Target, a tRNA(adenine(34)) deaminase from ecological metagenomes: MKSKRLDDCYLYTTFEPCPMCTSAVIWAKMKGIVFGANMNDETEQCPQRIKIRCFNIIKKGTPKLELYSNFMRKECKELLKLCR

Starting binder, a 125-residue nanobody (VHH): QVQLVESGGGLVQAGGSLRLSCAASGRTEDIYAMGWFRQAPGKEREFVAAIDDLYDRTYYADSVKGRFTISRDNAKNTVYLQMNSLKPEDTAVYYCAAMDDVSPHPYLEEEYNYWGQGTQVTVSS

Computed backbone of the complex, before any changes:
Amino acid sequence: MKSKRLDDCYLYTTFEPCPMCTSAVIWAKMKGIVFGANMNDETEQCPQRIKIRCFNIIKKGTPKLELYSNFMRKECKELLKLCR
Amino acid sequence: QVQLVESGGGLVQAGGSLRLSCAASGRTEDIYAMGWFRQAPGKEREFVAAIDDLYDRTYYADSVKGRFTISRDNAKNTVYLQMNSLKPEDTAVYYCAAMDDVSPHPYLEEEYNYWGQGTQVTVSS
Repeated sequence: MKSKRLDDCYLYTTFEPCPMCTSAVIWAKMKGIVFGANMNDETEQCPQRIKIRCFNIIKKGTPKLELYSNFMRKECKELLKLCR
Repeated sequence: QVQLVESGGGLVQAGGSLRLSCAASGRTEDIYAMGWFRQAPGKEREFVAAIDDLYDRTYYADSVKGRFTISRDNAKNTVYLQMNSLKPEDTAVYYCAAMDDVSPHPYLEEEYNYWGQGTQVTVSS
């Protein structure tokens, strides 16, 4: 890798990224985001604190990002029961 | 909750055109993509077209490519299906659908969480 930027990297996360994390990906010029559970999968133990969907931020950002969800969603949803 | 209301169905002669509309209401900020499916009598419901909110990417079933165009009016939370060069085999109940999660498979009906009641399109020969 000749670049010190993250422009060929993906963020993988179990839960739909919050606005802070989504914005960080945009500023880092990462290639995309892959997540498992979406905002509607939140639990009492693991709530979404800012209820803004990541795709609503991404569509207003530059550069364009690749966005994928439902990656191992059943397994990721089970992990949301373990948050403190 | 999201509610979807279709309009624009009707009877048209082969070779004619119709424009379907689907207005979304409720928590429309949760909608990632909207699409159209259709079901002819005695057949399974099939994908027709979809458009996502992220980059306005459009998707079409092979049977309608070049004849149908999907578009969106963000200000009205409304999706349109312009159907040109209609054929008798396009006769079906057309359903509007919406998904509230990102999906690489907008042609799969199980990805859609919200459905309208359907509008009848009849193409006479």

Residues are numbered sequentially along each chain, without an antibody numbering scheme. All structures and outcomes here are model predictions, and none was tested experimentally.

The site centred on a target helix carrying F55, N56, I58 and K59, together with the strand residue L67. Around this partly hydrophobic patch lay polar target residues: N38, R53, K64 and S69 in loops, and N40 in another helix. The binder's CDR1 started against target R53, F55 and N56. Its CDR2 covered the helix and reached K64, L65 and L67, while CDR3 met N38, N40, R53, L67 and S69.

## Step 1: Y55K and D101A

With the starting design as the baseline, Y55K and D101A together sharply lowered predicted affinity. Binder Y55 in CDR2 had rested against target K64 and hydrogen-bonded to the L65 backbone. Binder D101 in CDR3 had hydrogen-bonded to target N38 and S69.

The variant could not be placed reliably on the target, so its contacts were unknown. Lysine would bring a positive charge next to K64, and alanine has no side-chain hydrogen-bonding group, so either could have been costly. The starting design remained the running best.

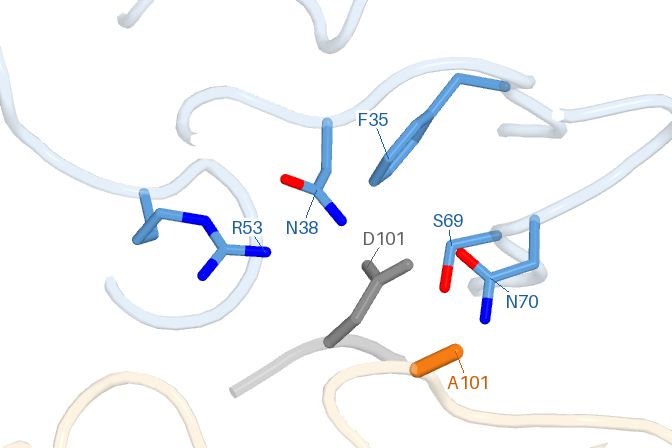
D101A near target N38, S69 and N70, with the old side chain in gray, the new one in orange and target residues in blue. The close-ups each come from a single predicted structure, whose polar contacts are dashed; the text counts only contacts that most of the models share.

## Step 2: Y32F, D100Y, P104Y and H105R

The Y32F, D100Y, P104Y and H105R form of the binder was predicted to grip the target more tightly. In CDR3, Y100 kept the aspartate's hydrogen bond to target N40 and its backbone bond to R53. It also bonded to the N40 backbone and lay against N38, N40 and R53. Where binder P104 had made no lasting contact, Y104 reached the target strand, bonding to the L67 backbone and leaning on Y68.

In CDR1, F32 sat against target F55 as the tyrosine had. Neither H105 nor R105 engaged the target. Binder D30 gained a backbone bond to R53, while D101 lost its bond to S69. The added tyrosine contacts were a plausible source of the gain, though this step isolated no replacement. All four were carried forward.

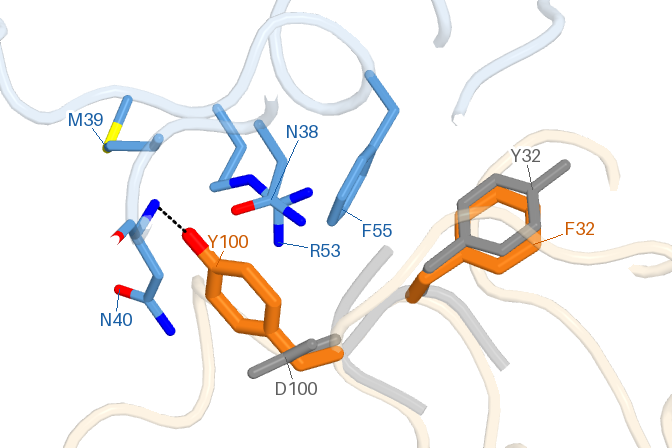
D100Y and Y32F with target N38, M39, N40, R53 and F55.

## Step 3: Y55L and Y104I

Pairing Y55L with Y104I greatly weakened predicted affinity, and no dependable model of the complex emerged. Each binder tyrosine had combined ring contact with a hydrogen bond to target backbone, Y55 at L65 and Y104 at L67. Leucine and isoleucine are shorter and lack a hydroxyl, so they probably could not reproduce that arrangement. Both were discarded.

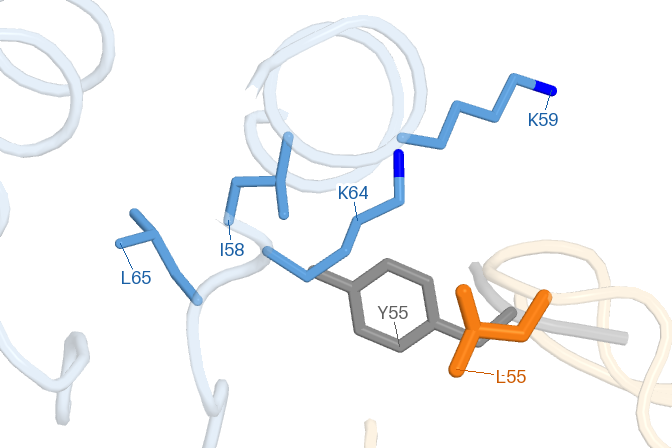
Y55L with target I58, K59, K64 and L65.

## Step 4: Y100M

Y100M on the binder took predicted binding down against the running best. Methionine retained only the backbone bond to target R53, giving up the tyrosine's bonds to N40 and its fit against N38, N40 and R53. Binder D30 also lost its backbone bond to R53.

Binder D101 picked up a bond to N40 and V102 met target F55, but these evidently did not compensate. A flexible, nonpolar chain seemed a poor substitute for tyrosine in this polar corner. Y100 stayed.

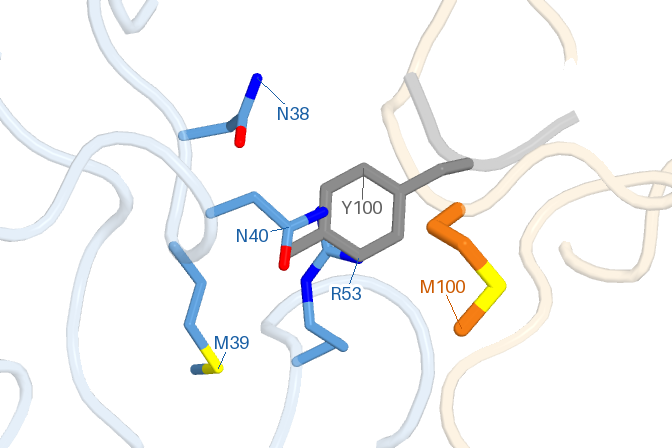
Y100M with target N38, M39, N40 and R53.

## Step 5: Y100S

Y100S, applied to the running best, yielded a looser binder in the model. As with methionine, only the backbone bond from this position to target R53 survived, and binder D30 lost its own. Serine has a hydroxyl but holds it close to the main chain, presumably too far from target N40, and offers little surface to bury. It was not kept.

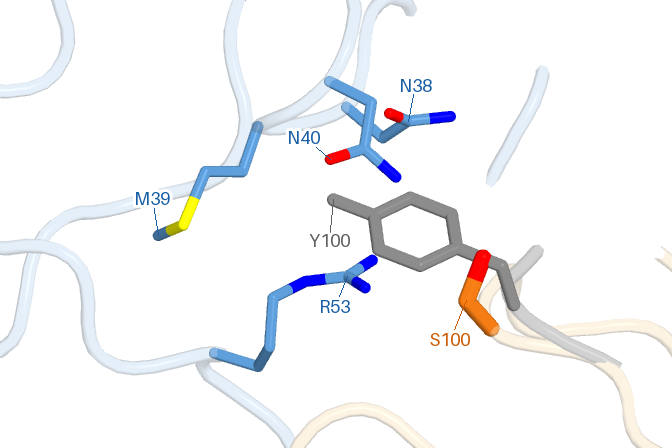
Y100S with target N38, M39, N40 and R53.

## Step 6: I31Y and M34V

With the running best as the baseline, I31Y and M34V raised predicted affinity. Binder position 31 in CDR1 only grazed target F55, whether isoleucine or tyrosine, and position 34 had no regular target contact in either form. The visible gain was in CDR3, where D101 formed a hydrogen bond to target N70.

Position 34 usually points into a nanobody's core, so a change in how the loops were supported was possible, but the contacts did not establish a cause. Both replacements entered the running best.

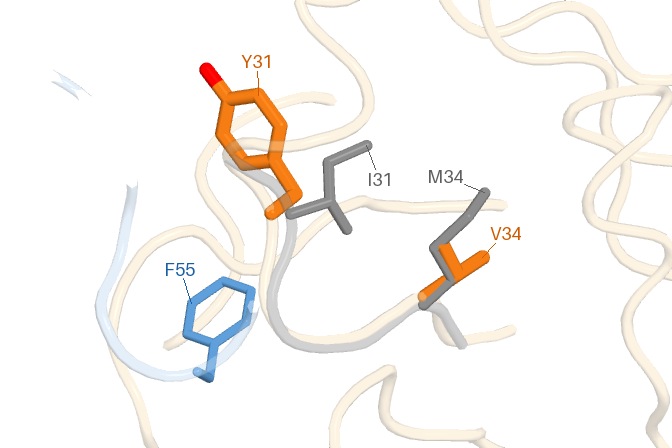
I31Y and M34V with target F55.

## Step 7: E29D, F32Y, Y100D and Y104L

The form carrying E29D, F32Y, Y100D and Y104L was predicted to grip much less tightly, and its placement on the target was uncertain. F32Y and Y100D restored starting residues, giving up the ring that had lain against target N38, N40 and R53. Y104L removed the tyrosine bonded to the target's L67 backbone, and E29D shortened the CDR1 residue whose backbone met N56. The loss could not be divided among them, and the set was dropped.

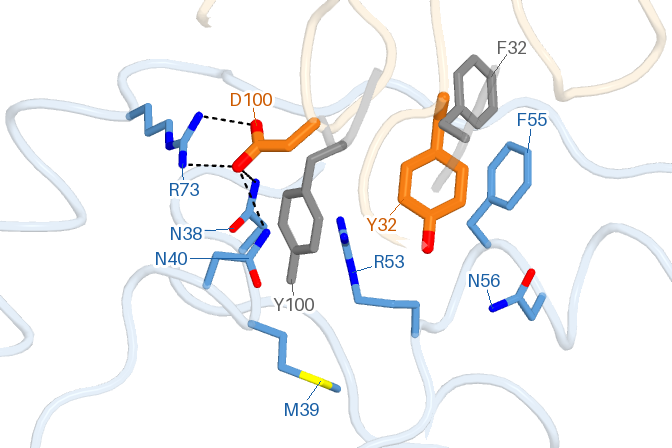
Y100D and F32Y with target residues including N38, N40, R53 and F55.

## Step 8: D52E

D52E improved predicted affinity for the target. This CDR2 residue had no persistent target contact before or after, and no other contact changed, so the interface did not explain the result. Glutamate keeps the negative charge and adds one methylene, just before the binder's contacting D53, L54 and Y55. The replacement was carried forward.

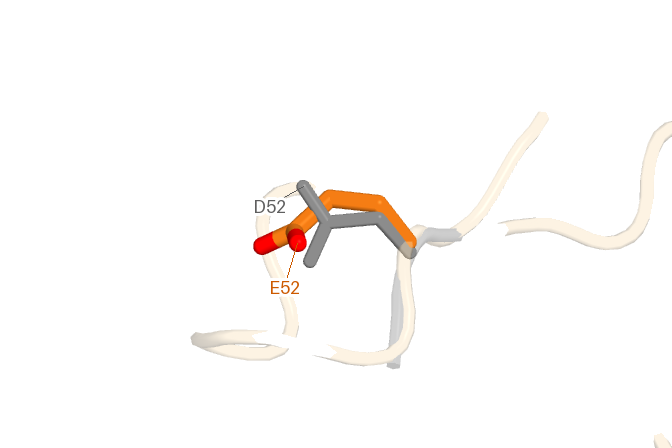
D52E, with no target residue close enough to be drawn.

## Step 9: F32W, D53E, Y55Q and D101L

F32W, D53E, Y55Q and D101L together sent predicted binding far below the running best. The binder shifted on the target. Its W32 no longer held target F55, E53 lost the aspartate's salt bridge to K59, and Q55 only brushed K64 and L65. Binder L101 lay against target F35 and S69, in place of hydrogen bonds to N38, S69 and N70.

New salt bridges joined binder E29 to target R53 and binder R57 to target E66, but E29 and D30 lost their backbone bonds to the target. The new pairings apparently could not replace the earlier fit, and none of these replacements was retained.

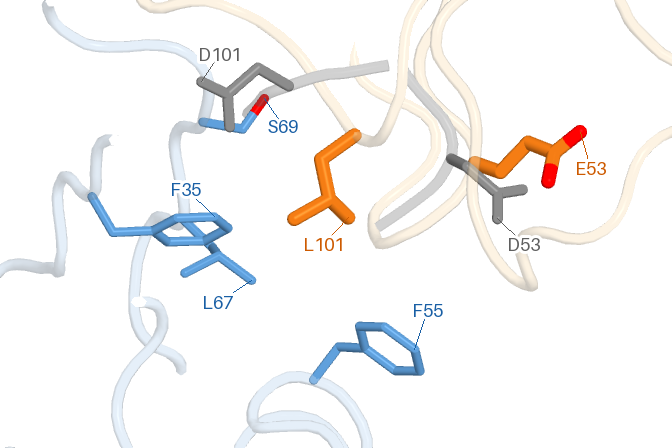
D101L and D53E with target F35, F55, L67 and S69, the old binder laid onto the new pose.

## Step 10: R27V, L54F, Y100I and D101E

R27V, L54F, Y100I and D101E, applied together, yielded a far looser predicted binder with no trustworthy bound arrangement. Binder R27 had hydrogen-bonded to the target's K51 backbone, which a valine side chain cannot do. Binder L54 had nestled among target F55, I58, K59 and L67, where phenylalanine may have been too bulky. In CDR3, isoleucine removed the Y100 ring and hydroxyl, and glutamate lengthened the reach of the D101 carboxylate. Any of these could have contributed, and the running best was unchanged.

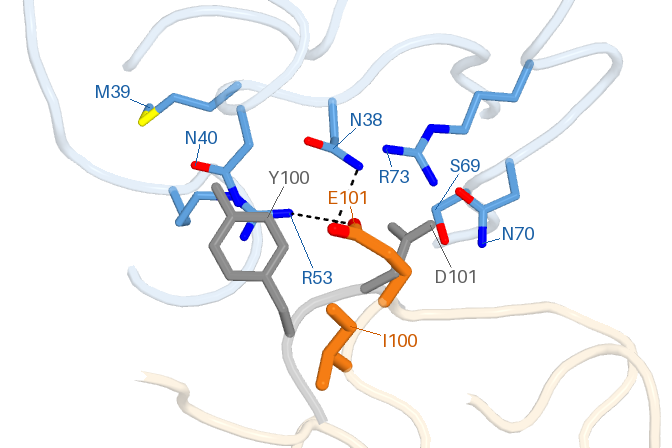
D101E and Y100I with target residues including N38, N40, R53, S69 and N70.

## Step 11: Y104L and L108G

Against the running best, Y104L and L108G lowered predicted affinity by a wide margin. Binder L104 still leaned on target Y68 but lost the hydrogen bond to the L67 backbone. In CDR2, L54 lost contact with target F55, while D53 settled against K59.

Binder position 108 did not engage the target in either form, although glycine could have made CDR3 more flexible. The missing hydrogen bond and a looser loop were both possible causes. Neither replacement was kept.

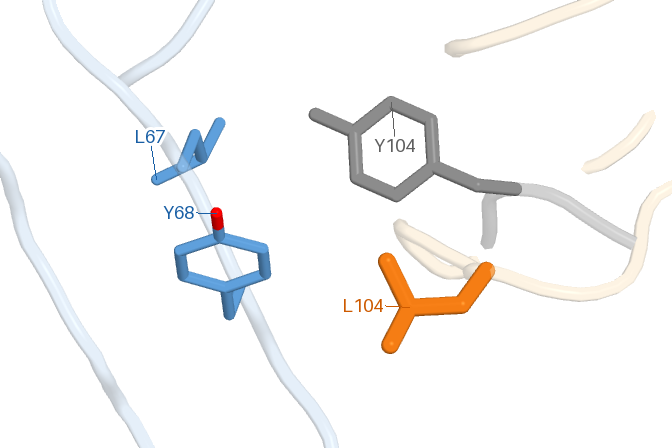
Y104L with target L67 and Y68.

## Step 12: E29S

The E29S form of the binder was predicted to grip far less tightly. Binder E29 had bonded to target N56 through its backbone, whereas serine made only glancing contact with F55 and N56. The neighbouring D30 also stopped resting against target R53.

Serine has the same backbone groups, so the glutamate side chain probably helped position CDR1. Its charge may also have suited the nearby basic residues of the target. E29 was retained.

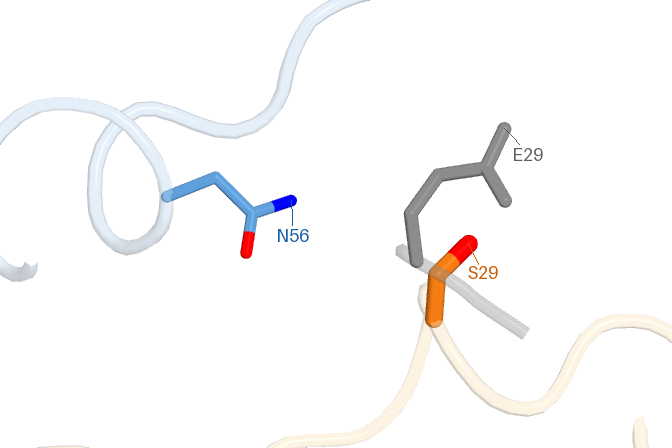
E29S with target N56.

## Step 13: E29D and Y100L

Combining E29D with Y100L greatly weakened predicted affinity. Binder D29 preserved the charge and the backbone bond to target N56, although D30 again lost its close fit against R53. Binder L100 kept only the backbone bond to R53, as methionine and serine had. That repeated loss made position 100 a likely contributor, without clearing the shorter acid at 29. The pair was set aside.

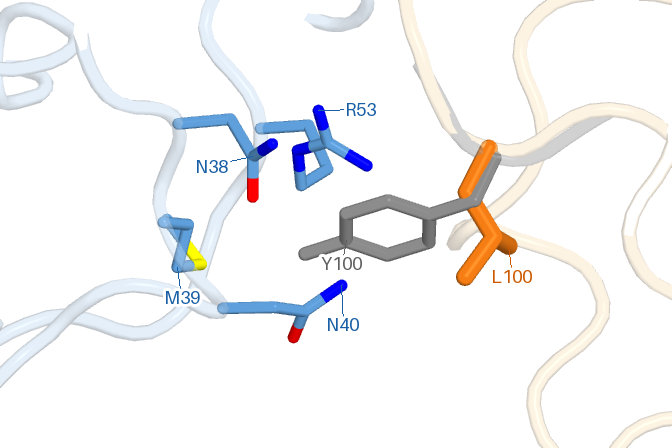
Y100L with target N38, M39, N40 and R53.

## Step 14: F32V, L54Y, Y100N and Y104V

With F32V, L54Y, Y100N and Y104V on the binder, predicted binding fell steeply, and the model settled on no convincing complex. The set removed aromatic rings that had met target F55, the N38/N40/R53 corner and Y68. It also put a larger, more polar residue into the mostly hydrophobic space occupied by binder L54. Their separate effects were unknown, and none was carried forward.

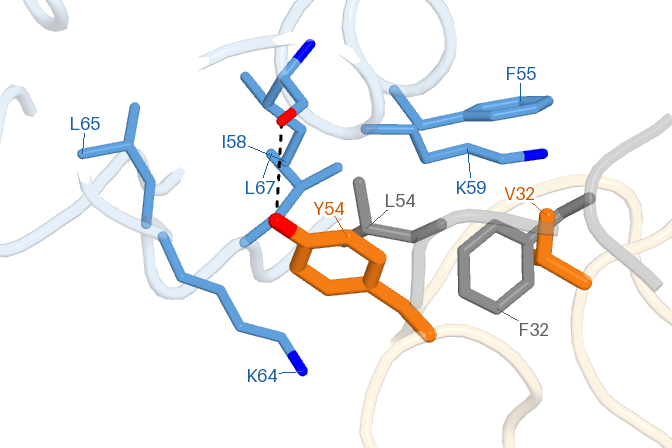
L54Y and F32V with target residues including F55, I58, K59 and L67.

## Step 15: L54I, Y55K, Y100L and V102I

L54I, Y55K, Y100L and V102I yielded a much looser predicted binder, again without a reliable placement. Binder L54 and V102 had both touched target F55 and L67, and V102 had bonded to S69 through its backbone. Isoleucine preserves hydrophobicity but changes the branching at 54 and adds bulk at 102. Because both tyrosines were removed too, this step said little about those milder changes. The running best stood.

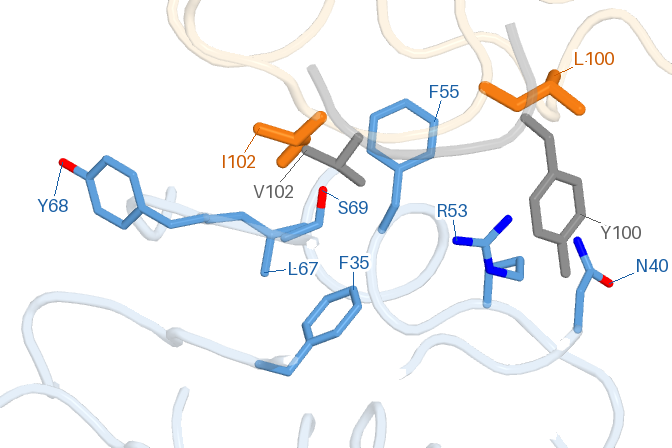
V102I and Y100L with target residues including N40, R53, F55, L67 and S69.

## Step 16: Y55F

With the running best as the baseline, Y55F sharply lowered predicted affinity. The binder's ring still rested against target K64, but the hydrogen bond to the L65 backbone was gone, and binder V102 lost contact with target F55. Since the replacement removed only a hydroxyl, it strongly suggested that this group anchored CDR2. That also fitted the multi-replacement steps with lysine, leucine or glutamine here. Y55 stayed.

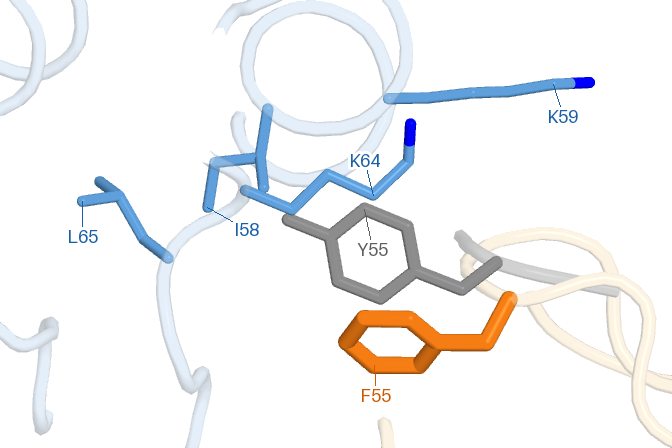
Y55F with target I58, K59, K64 and L65.

## Step 17: Y100H

The Y100H form was predicted to grip the target much less tightly. Binder H100 lay against target N40 and R53, hydrogen-bonded to both and kept the backbone bond to R53. It lacked the tyrosine's contact with N38 and its bond to the N40 backbone.

Tyrosine's longer reach may have mattered, but the contacts did not explain the size of the drop, since methionine and serine retained less and suffered less. The replacement was not adopted.

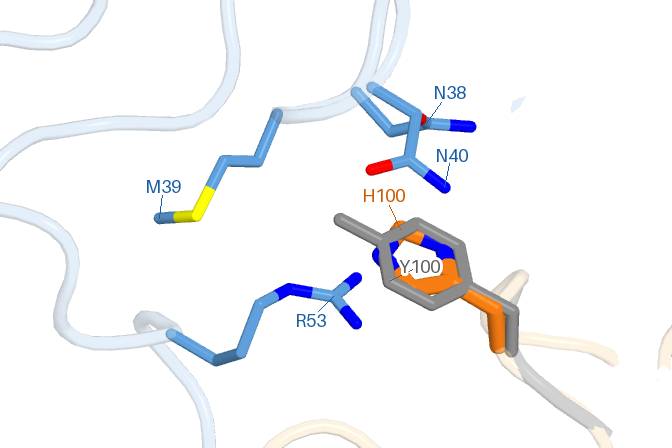
Y100H with target N38, M39, N40 and R53.

## Final design

The best design overall came from step 8 and carried I31Y, Y32F, M34V, D52E, D100Y, P104Y and H105R. It was predicted to bind far better than the start, with moderate confidence in the modelled interface.

Final sequence: QVQLVESGGGLVQAGGSLRLSCAASGRTEDYFAVGWFRQAPGKEREFVAAIEDLYDRTYYADSVKGRFTISRDNAKNTVYLQMNSLKPEDTAVYYCAAMYDVSYRPYLEEEYNYWGQGTQVTVSS

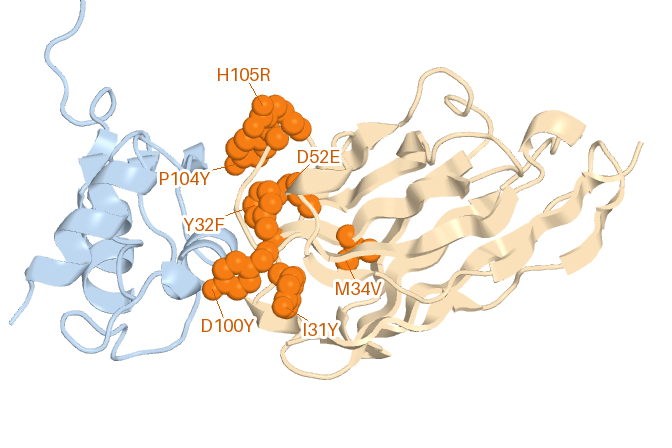
The whole final complex, with the target in pale blue, the binder in pale orange and side chains that differ from the start as orange spheres.

## What the target wants

The predictions favored tyrosines that paired ring contact with a hydrogen bond to target backbone: binder Y55 at K64 and L65, Y100 at N38, N40 and R53, and Y104 at L67 and Y68. Single replacements supported Y55 and Y100 directly, while Y104 was only changed in combinations. They also favored E29 over serine beside target N56, and glutamate over aspartate at the non-contacting position 52.

In the favored model, binder F32, L54 and V102 covered the hydrophobic patch around target F55. Polar contacts surrounded them, with binder R27 at the target's K51 backbone, D30 at R53, D53 at K59, and D101 at N38, S69 and N70. These residues were never varied alone, so their exact requirements remained less certain.

The predictions argued against removing the Y55 hydroxyl, shrinking E29 to serine, or exchanging Y100 for methionine, serine or histidine. Even close chemical relatives of the anchoring tyrosines fared poorly, as did every combination that replaced one of them.